# Designing a nanobody against a head-tail adaptor protein

The target is the head-tail adaptor protein from Hyphomicrobiales.

Target sequence: MTSILEGELAQTIADALTDADIPYDVTITRTVPGEPDPETPWIPGEPVVTNYACQGFTETFEADYISGGLVQANDLKVVILAPTLEITPSLTDTVTVRGQTYTIIRVMPDPALATIALQVRS

Starting nanobody, numbered sequentially along the chain: QVQLVESGGGLVQAGGSLRLSCAASGFTFSTASGHWYRQAPGKEREWVAAISASSGTTHYADSVKGRFTISRDNAKNTVYLQMNSLKPEDTAVYYCNVLWFDSSGKLHNYWGQGTQVTVSA

This is the structural model for those sequences.
């Protein structure tokens, strides 16, 4: 019961932003050690790369943050619509948006759980 | 910073059981593979067990198959080694080892400090 009500509010917000043609396609890419060869199980297997599609948009950081040293001038904020992403991003994931791939510097979830903001760097 | 803390070692009689724990912090454990190694006095360190990142598939050295079980609890960010039917030959320092890829695709590994297991006849 309660999980349905929580998800409906977040989805309603995501739907409203999508109807306004605001969000872009965003991909979160996760790489993990794969299944090892059974004959040498102490050696990790080939990396397994999984792409997770979601919706979001980019913003620049404010100048006060840059001059204060909190972020670098070329850092972007990627705001993901939380209901559109099936995983929780981690610092080891990468983000691709509008053809550019970025590393994740910081993950900043919204208290209402409607969005997940990422500080990313190329 | 990555930290691995082993616990659960000690002195036990042959035929007994112990459960080792390896609590990890500083990374998301669900993206890492877990391993246990051991080193007896005067011997080379040997691999004991592994649990994969992607599927949770487990692997064991022949010397421990059927007696030891590796598992993990992602909510507690912890890897376990359940050791049953212990033998004096299992006496060693047991080390936790975790492997993951960073965002540049580089493979990292980290080792715990080790925990002593002593099995008396």

All structures here are computed rather than measured, and every effect on binding is a judgment drawn from how a prediction model rates the interface.

## Thr28→Pro

Q: The binder's Thr28, in CDR1, only grazes target Ser90. What does proline do here?

A: The mutation is predicted to be neutral and is not kept. Pro28 rests against target Ser90 and Thr92, but binder His35 loses target Trp42, which may offset the gain.

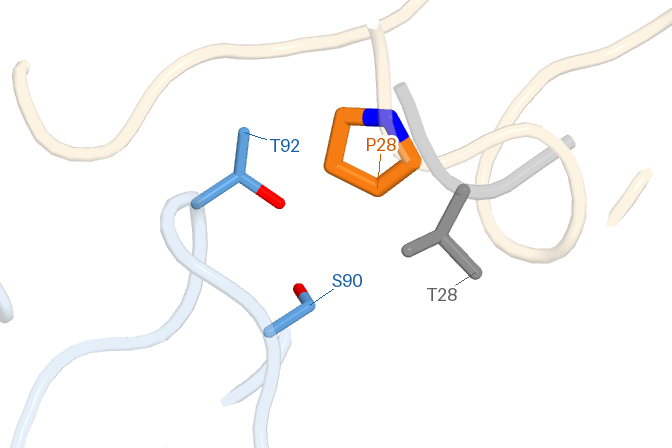
Thr28→Pro near target Ser90 and Thr92, with the old side chain gray, the new one orange and target residues blue. These views use one predicted model apiece and draw its polar contacts as dashes; the text counts only contacts that most of the models share.

## Asp102→His

Q: Asp102 in CDR3 brushes target Thr92. How does histidine compare?

A: This candidate ranks lower, so Asp102 stays. No reliable pose emerges, and the aspartate's faint contact does not explain the loss.

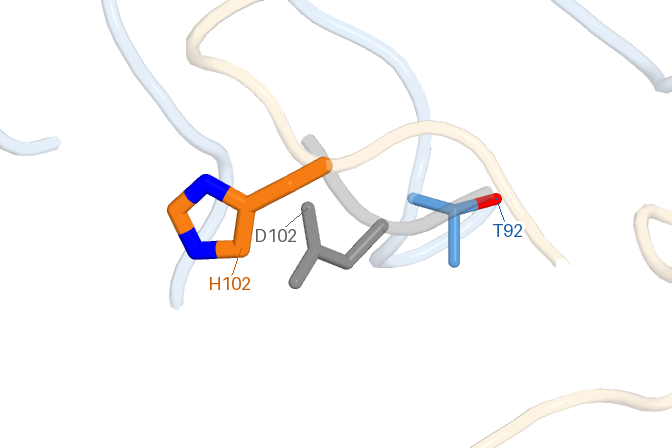
Asp102→His beside target Thr92.

## Thr31→Ile/His35→Leu/Ser103→Arg

Q: Binder Thr31, His35 and Ser103 touch target Arg30, Trp42 and Thr103, respectively. What happens with isoleucine, leucine and arginine in their places?

A: The calculation strongly disfavors the set and cannot place the binder confidently. Losing a ring beside target Trp42 may contribute, but no mutation can be singled out.

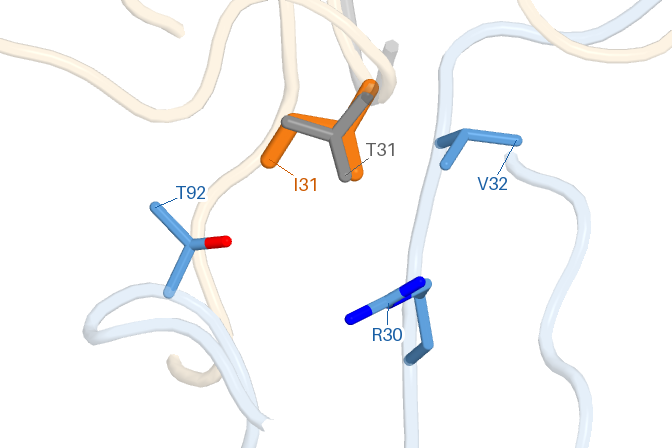
Thr31→Ile laid onto the earlier pose, with target Arg30, Val32 and Thr92.

## Thr31→Tyr/Leu99→Met/Phe101→Ala

Q: Binder Thr31 meets target Arg30. In CDR3, Leu99 touches target Pro44, and Phe101 covers target Thr31, Val32, Pro33 and Pro47. How do tyrosine, methionine and alanine fare?

A: Together they are predicted to be very harmful, leaving the pose uncertain. Alanine probably cannot cover the largely nonpolar patch under Phe101, though the other mutations may share the blame.

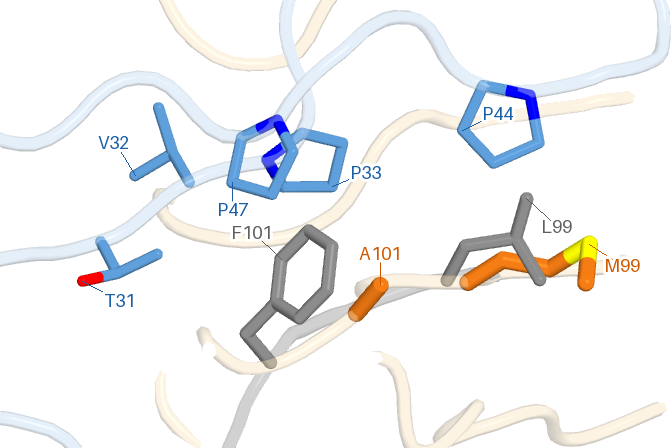
Phe101→Ala and Leu99→Met laid onto the earlier pose, with target Thr31, Val32, Pro33, Pro44 and Pro47.

## Leu99→Asn

Q: Binder Leu99 lies against target Pro44. What follows if it becomes a polar asparagine?

A: The candidate ranks higher and becomes the working design. Asn99 still meets Pro44, while binder Thr28 and Thr57 settle against target Ser90 and Glu35, respectively. The smaller side chain may let the binding loops seat more closely.

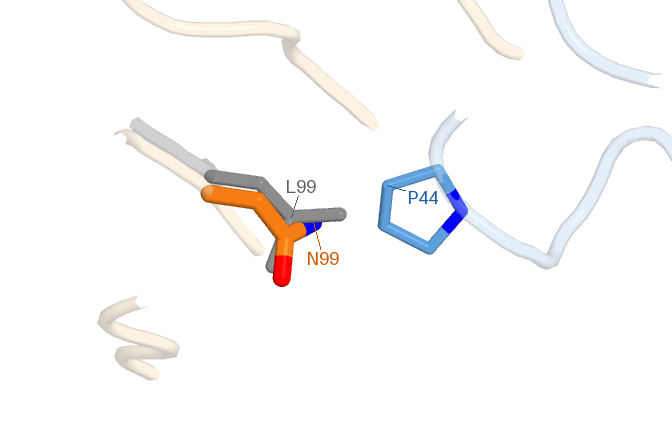
Leu99→Asn beside target Pro44.

## Thr28→Pro/His35→Tyr/Phe101→Tyr

Q: Binder Thr28 now touches target Ser90, His35 meets target Trp42, and Phe101 covers the patch around target Pro33. What do a proline and two tyrosines bring?

A: The combination is predicted to be beneficial, and all three mutations are carried forward. Pro28 adds target Thr92 and the tyrosines keep their predecessors' partners, although binder Thr57 fits less snugly against target Glu35. Proline was neutral alone earlier, which suggests a role for the tyrosines, but neither is tested separately.

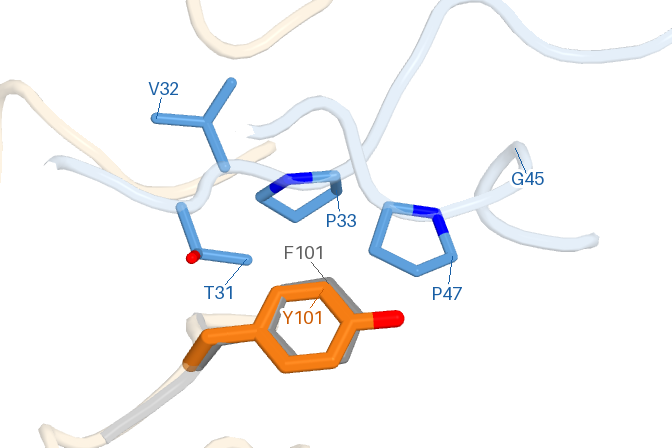
Phe101→Tyr with target Thr31, Val32, Pro33, Gly45 and Pro47.

## Tyr35→Trp

Q: Tyr35 in CDR1 leans on target Trp42. How does the larger ring system of tryptophan compare?

A: A weaker binder is expected, so Tyr35 stays. Trp35 reaches target Pro41 and Pro44 as well as Trp42, but binder His59 and Asn99 lose those same prolines. Despite added contacts with target Glu35, the bigger ring seems to displace useful neighbors.

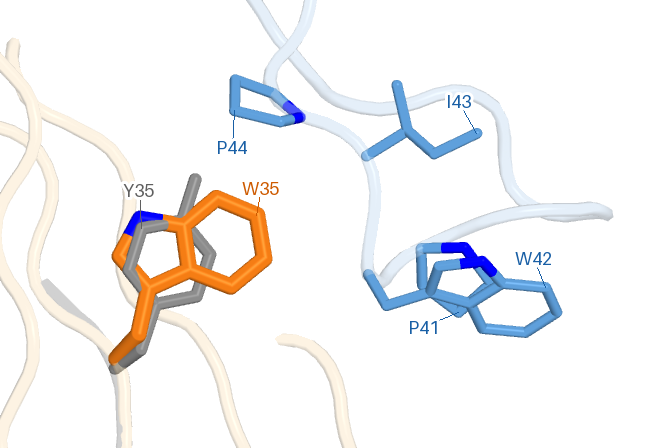
Tyr35→Trp with target Pro41, Trp42, Ile43 and Pro44.

## Ala53→Trp/Thr57→Lys

Q: In CDR2, Ala53 touches target Val32 and Thr57 hydrogen-bonds to target Glu35. What is the effect of tryptophan and lysine?

A: The pair is disfavored by the calculation. Trp53 adds target Arg30, but Lys57 lies against Glu35 without a hydrogen bond or salt bridge, and binder Pro28 loses target Ser90. An opposite charge may be a poor substitute for a well-placed hydroxyl, though the tryptophan could also be responsible.

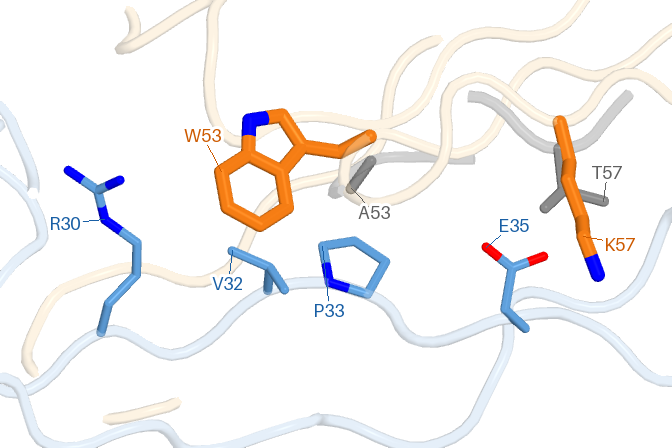
Ala53→Trp/Thr57→Lys with target Arg30, Val32, Pro33 and Glu35.

## Thr31→Leu

Q: In the working design, binder Thr31 sits against target Arg30 and Val32. What does leucine do there?

A: It is predicted to be strongly deleterious and is set aside. The pose shifts, taking Leu31 to target Pro33 and Thr92. CDR2 gains some contacts, but binder Pro28, Ser33 and Ala53 lose target Ser90, Pro33 and Val32, respectively. In this sequence, leucine appears to unseat CDR1.

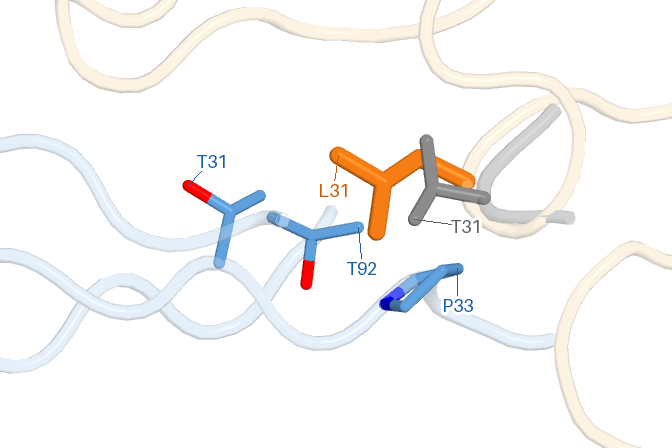
Thr31→Leu with target Thr31, Pro33 and Thr92, the old binder laid onto the new pose.

## Ser33→Arg/Tyr35→Lys

Q: Binder Ser33 rests on target Pro33, and Tyr35 on target Trp42. How do two positively charged replacements fare?

A: The candidate ranks far lower and has no dependable pose. Long, charged side chains plausibly suit these nonpolar rings poorly, but their separate effects are unknown.

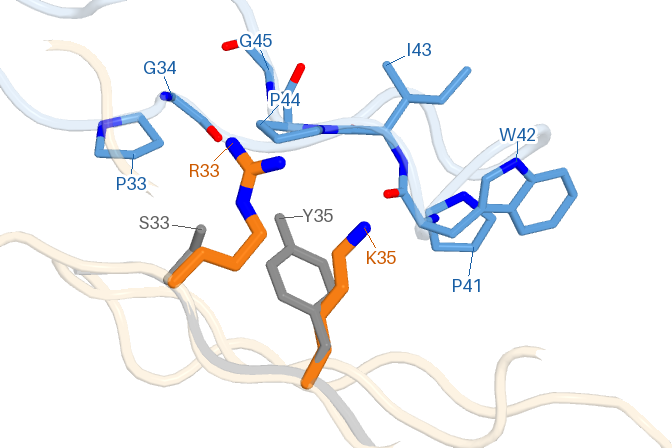
Ser33→Arg/Tyr35→Lys laid onto the earlier pose, with target Pro33, Gly34 and Pro41 through Gly45.

## Gly105→Arg

Q: Gly105 in CDR3 has no consistent contact with the target. What changes when it becomes arginine?

A: The mutation is predicted to be harmless but no real help, so Gly105 remains. Arg105 hydrogen-bonds to target Thr31 and lies against it and Val49, while binder Ala53 loses target Val32. That loss, or the cost of ordering a flexible side chain, may cancel the gain.

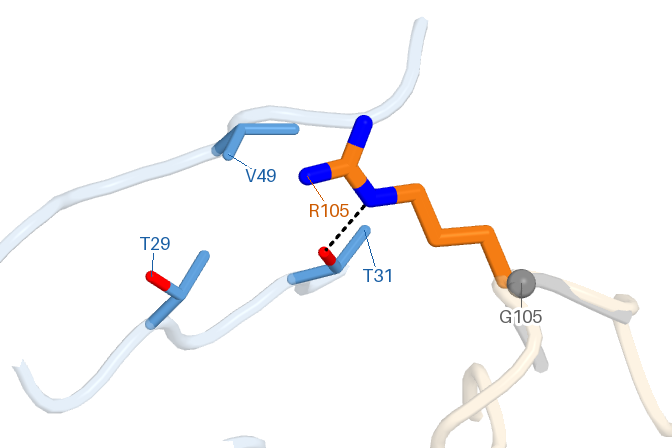
Gly105→Arg with target Thr29, Thr31 and Val49.

## Tyr35→Lys/Tyr101→Pro/Ser103→Leu

Q: Binder Tyr35 meets target Trp42, Tyr101 covers the patch around target Pro33, and Ser103 now touches target Thr92. What follows from lysine, proline and leucine?

A: This candidate is expected to be a much weaker binder. It adopts a different pose, where Lys35 forms a salt bridge with target Asp37 and a hydrogen bond to target Thr40. Pro101 meets target Glu46 and Val48, and Leu103 skims target Val48 through Thr50. These contacts apparently cannot replace those of the aromatic rings.

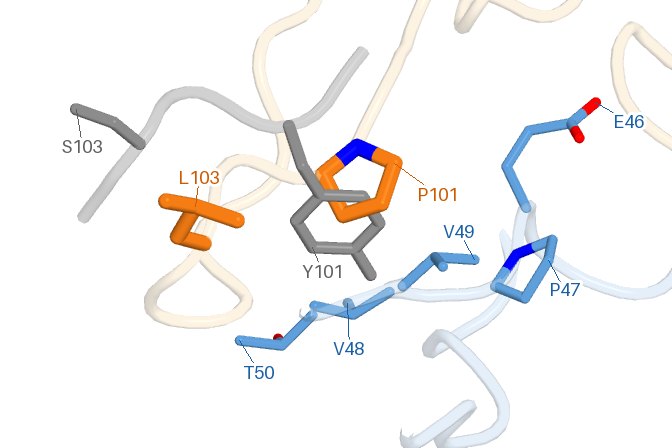
Tyr101→Pro and Ser103→Leu with target Glu46 through Thr50, the old binder laid onto the new pose.

## Ser30→Glu/Thr31→Leu

Q: In CDR1, Ser30 has no lasting target contact, and Thr31 touches target Arg30 and Val32. How do glutamate and leucine fare together?

A: The calculation favors the pair, and both enter the working design. Leu31 keeps target Arg30 and Val32, Glu30 just reaches target Ser90, and binder Leu107 gains target Pro44, while binder Ala53 loses Val32.

Leucine alone ranked far lower in the same background, so Glu30 makes the difference. It may steady the loop so that leucine can lie against valine and the arginine's nonpolar stem, although its own slight contact does not explain the rescue.

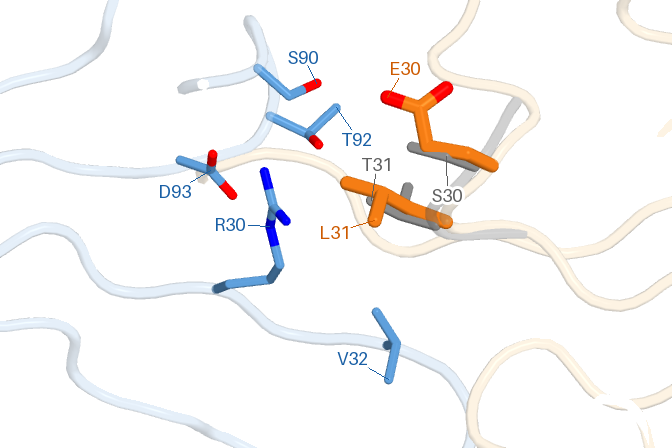
Ser30→Glu/Thr31→Leu with target Arg30, Val32, Ser90, Thr92 and Asp93.

## Thr57→Asp/Tyr101→His/Asp102→Asn

Q: Binder Thr57 hydrogen-bonds to target Glu35, Tyr101 spans target Thr31 through Pro33 and Pro47, and Asp102 grazes target Thr92. What do aspartate, histidine and asparagine do?

A: The set is predicted to be very harmful, and no trustworthy pose results. Asp57 could repel target Glu35, and histidine offers less nonpolar surface than tyrosine. Replacing Asp102 was also disfavored earlier, so any of the three may contribute.

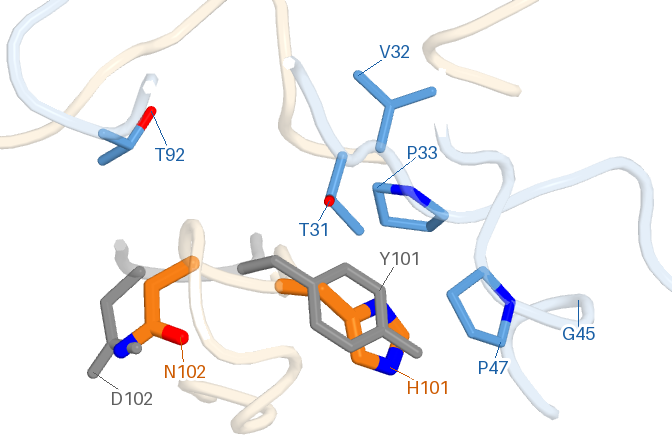
Tyr101→His and Asp102→Asn laid onto the earlier pose, with target Thr31 through Pro33, Gly45, Pro47 and Thr92.

## Leu31→Trp

Q: Binder Leu31 lies against target Arg30 and Val32. How does tryptophan compare?

A: It ranks far lower, and Leu31 stays. Trp31 keeps the same partners, but binder Pro28 loses target Ser90. The bulk may disturb CDR1, though this small change in contacts hardly accounts for so large a drop.

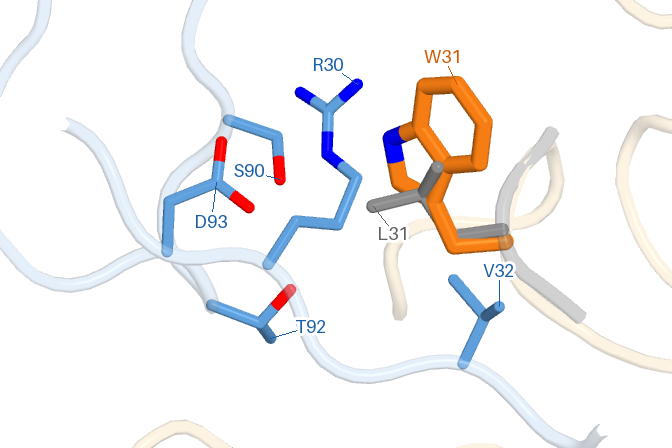
Leu31→Trp with target Arg30, Val32, Ser90, Thr92 and Asp93.

## What the target wants from a binder

The best design overall carries Thr28→Pro/Ser30→Glu/Thr31→Leu/His35→Tyr/Leu99→Asn/Phe101→Tyr. It ranks far higher than the start, with a confidently predicted interface.

Final sequence: QVQLVESGGGLVQAGGSLRLSCAASGFPFELASGYWYRQAPGKEREWVAAISASSGTTHYADSVKGRFTISRDNAKNTVYLQMNSLKPEDTAVYYCNVNWYDSSGKLHNYWGQGTQVTVSA

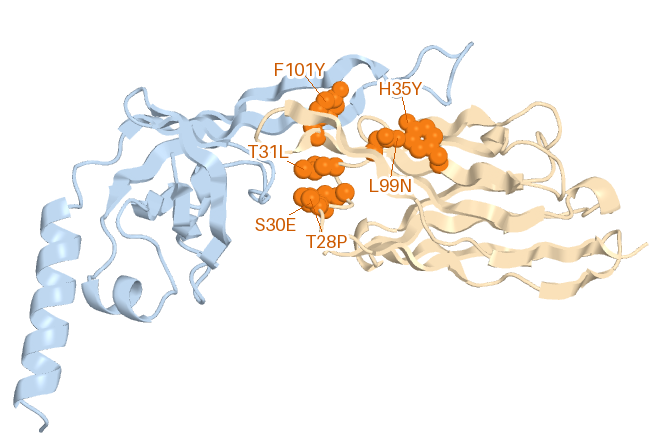
The whole final complex, with the target pale blue, the binder pale orange and side chains that differ from the start as orange spheres.

The predictions favor aromatic side chains on the target's proline-rich surface. Binder Tyr101 covers target Thr31, Val32, Pro33 and Pro47, binder Tyr35 and framework Trp47 meet target Trp42, and binder His59 touches target Pro36 and Pro41. Around target Glu35, the favored design keeps small hydrogen-bond donors: Ser52, Ser54, Ser55 and Thr57 of CDR2.

Asparagine is preferred to leucine at binder position 99, beside target Pro44. In CDR1, Pro28 fits against target Ser90 and Thr92, a small Ser33 sits on target Pro33, and Leu31 is favored only when Glu30 accompanies it.

The calculations argue against tryptophan at binder positions 31 and 35 and histidine at 102. Less certainly, since these mutations come in combinations, they disfavor charges at 33, 35 and 57 and the loss of a large aromatic ring at 101. Extra contacts do not guarantee stronger predicted binding, especially when neighboring residues lose theirs.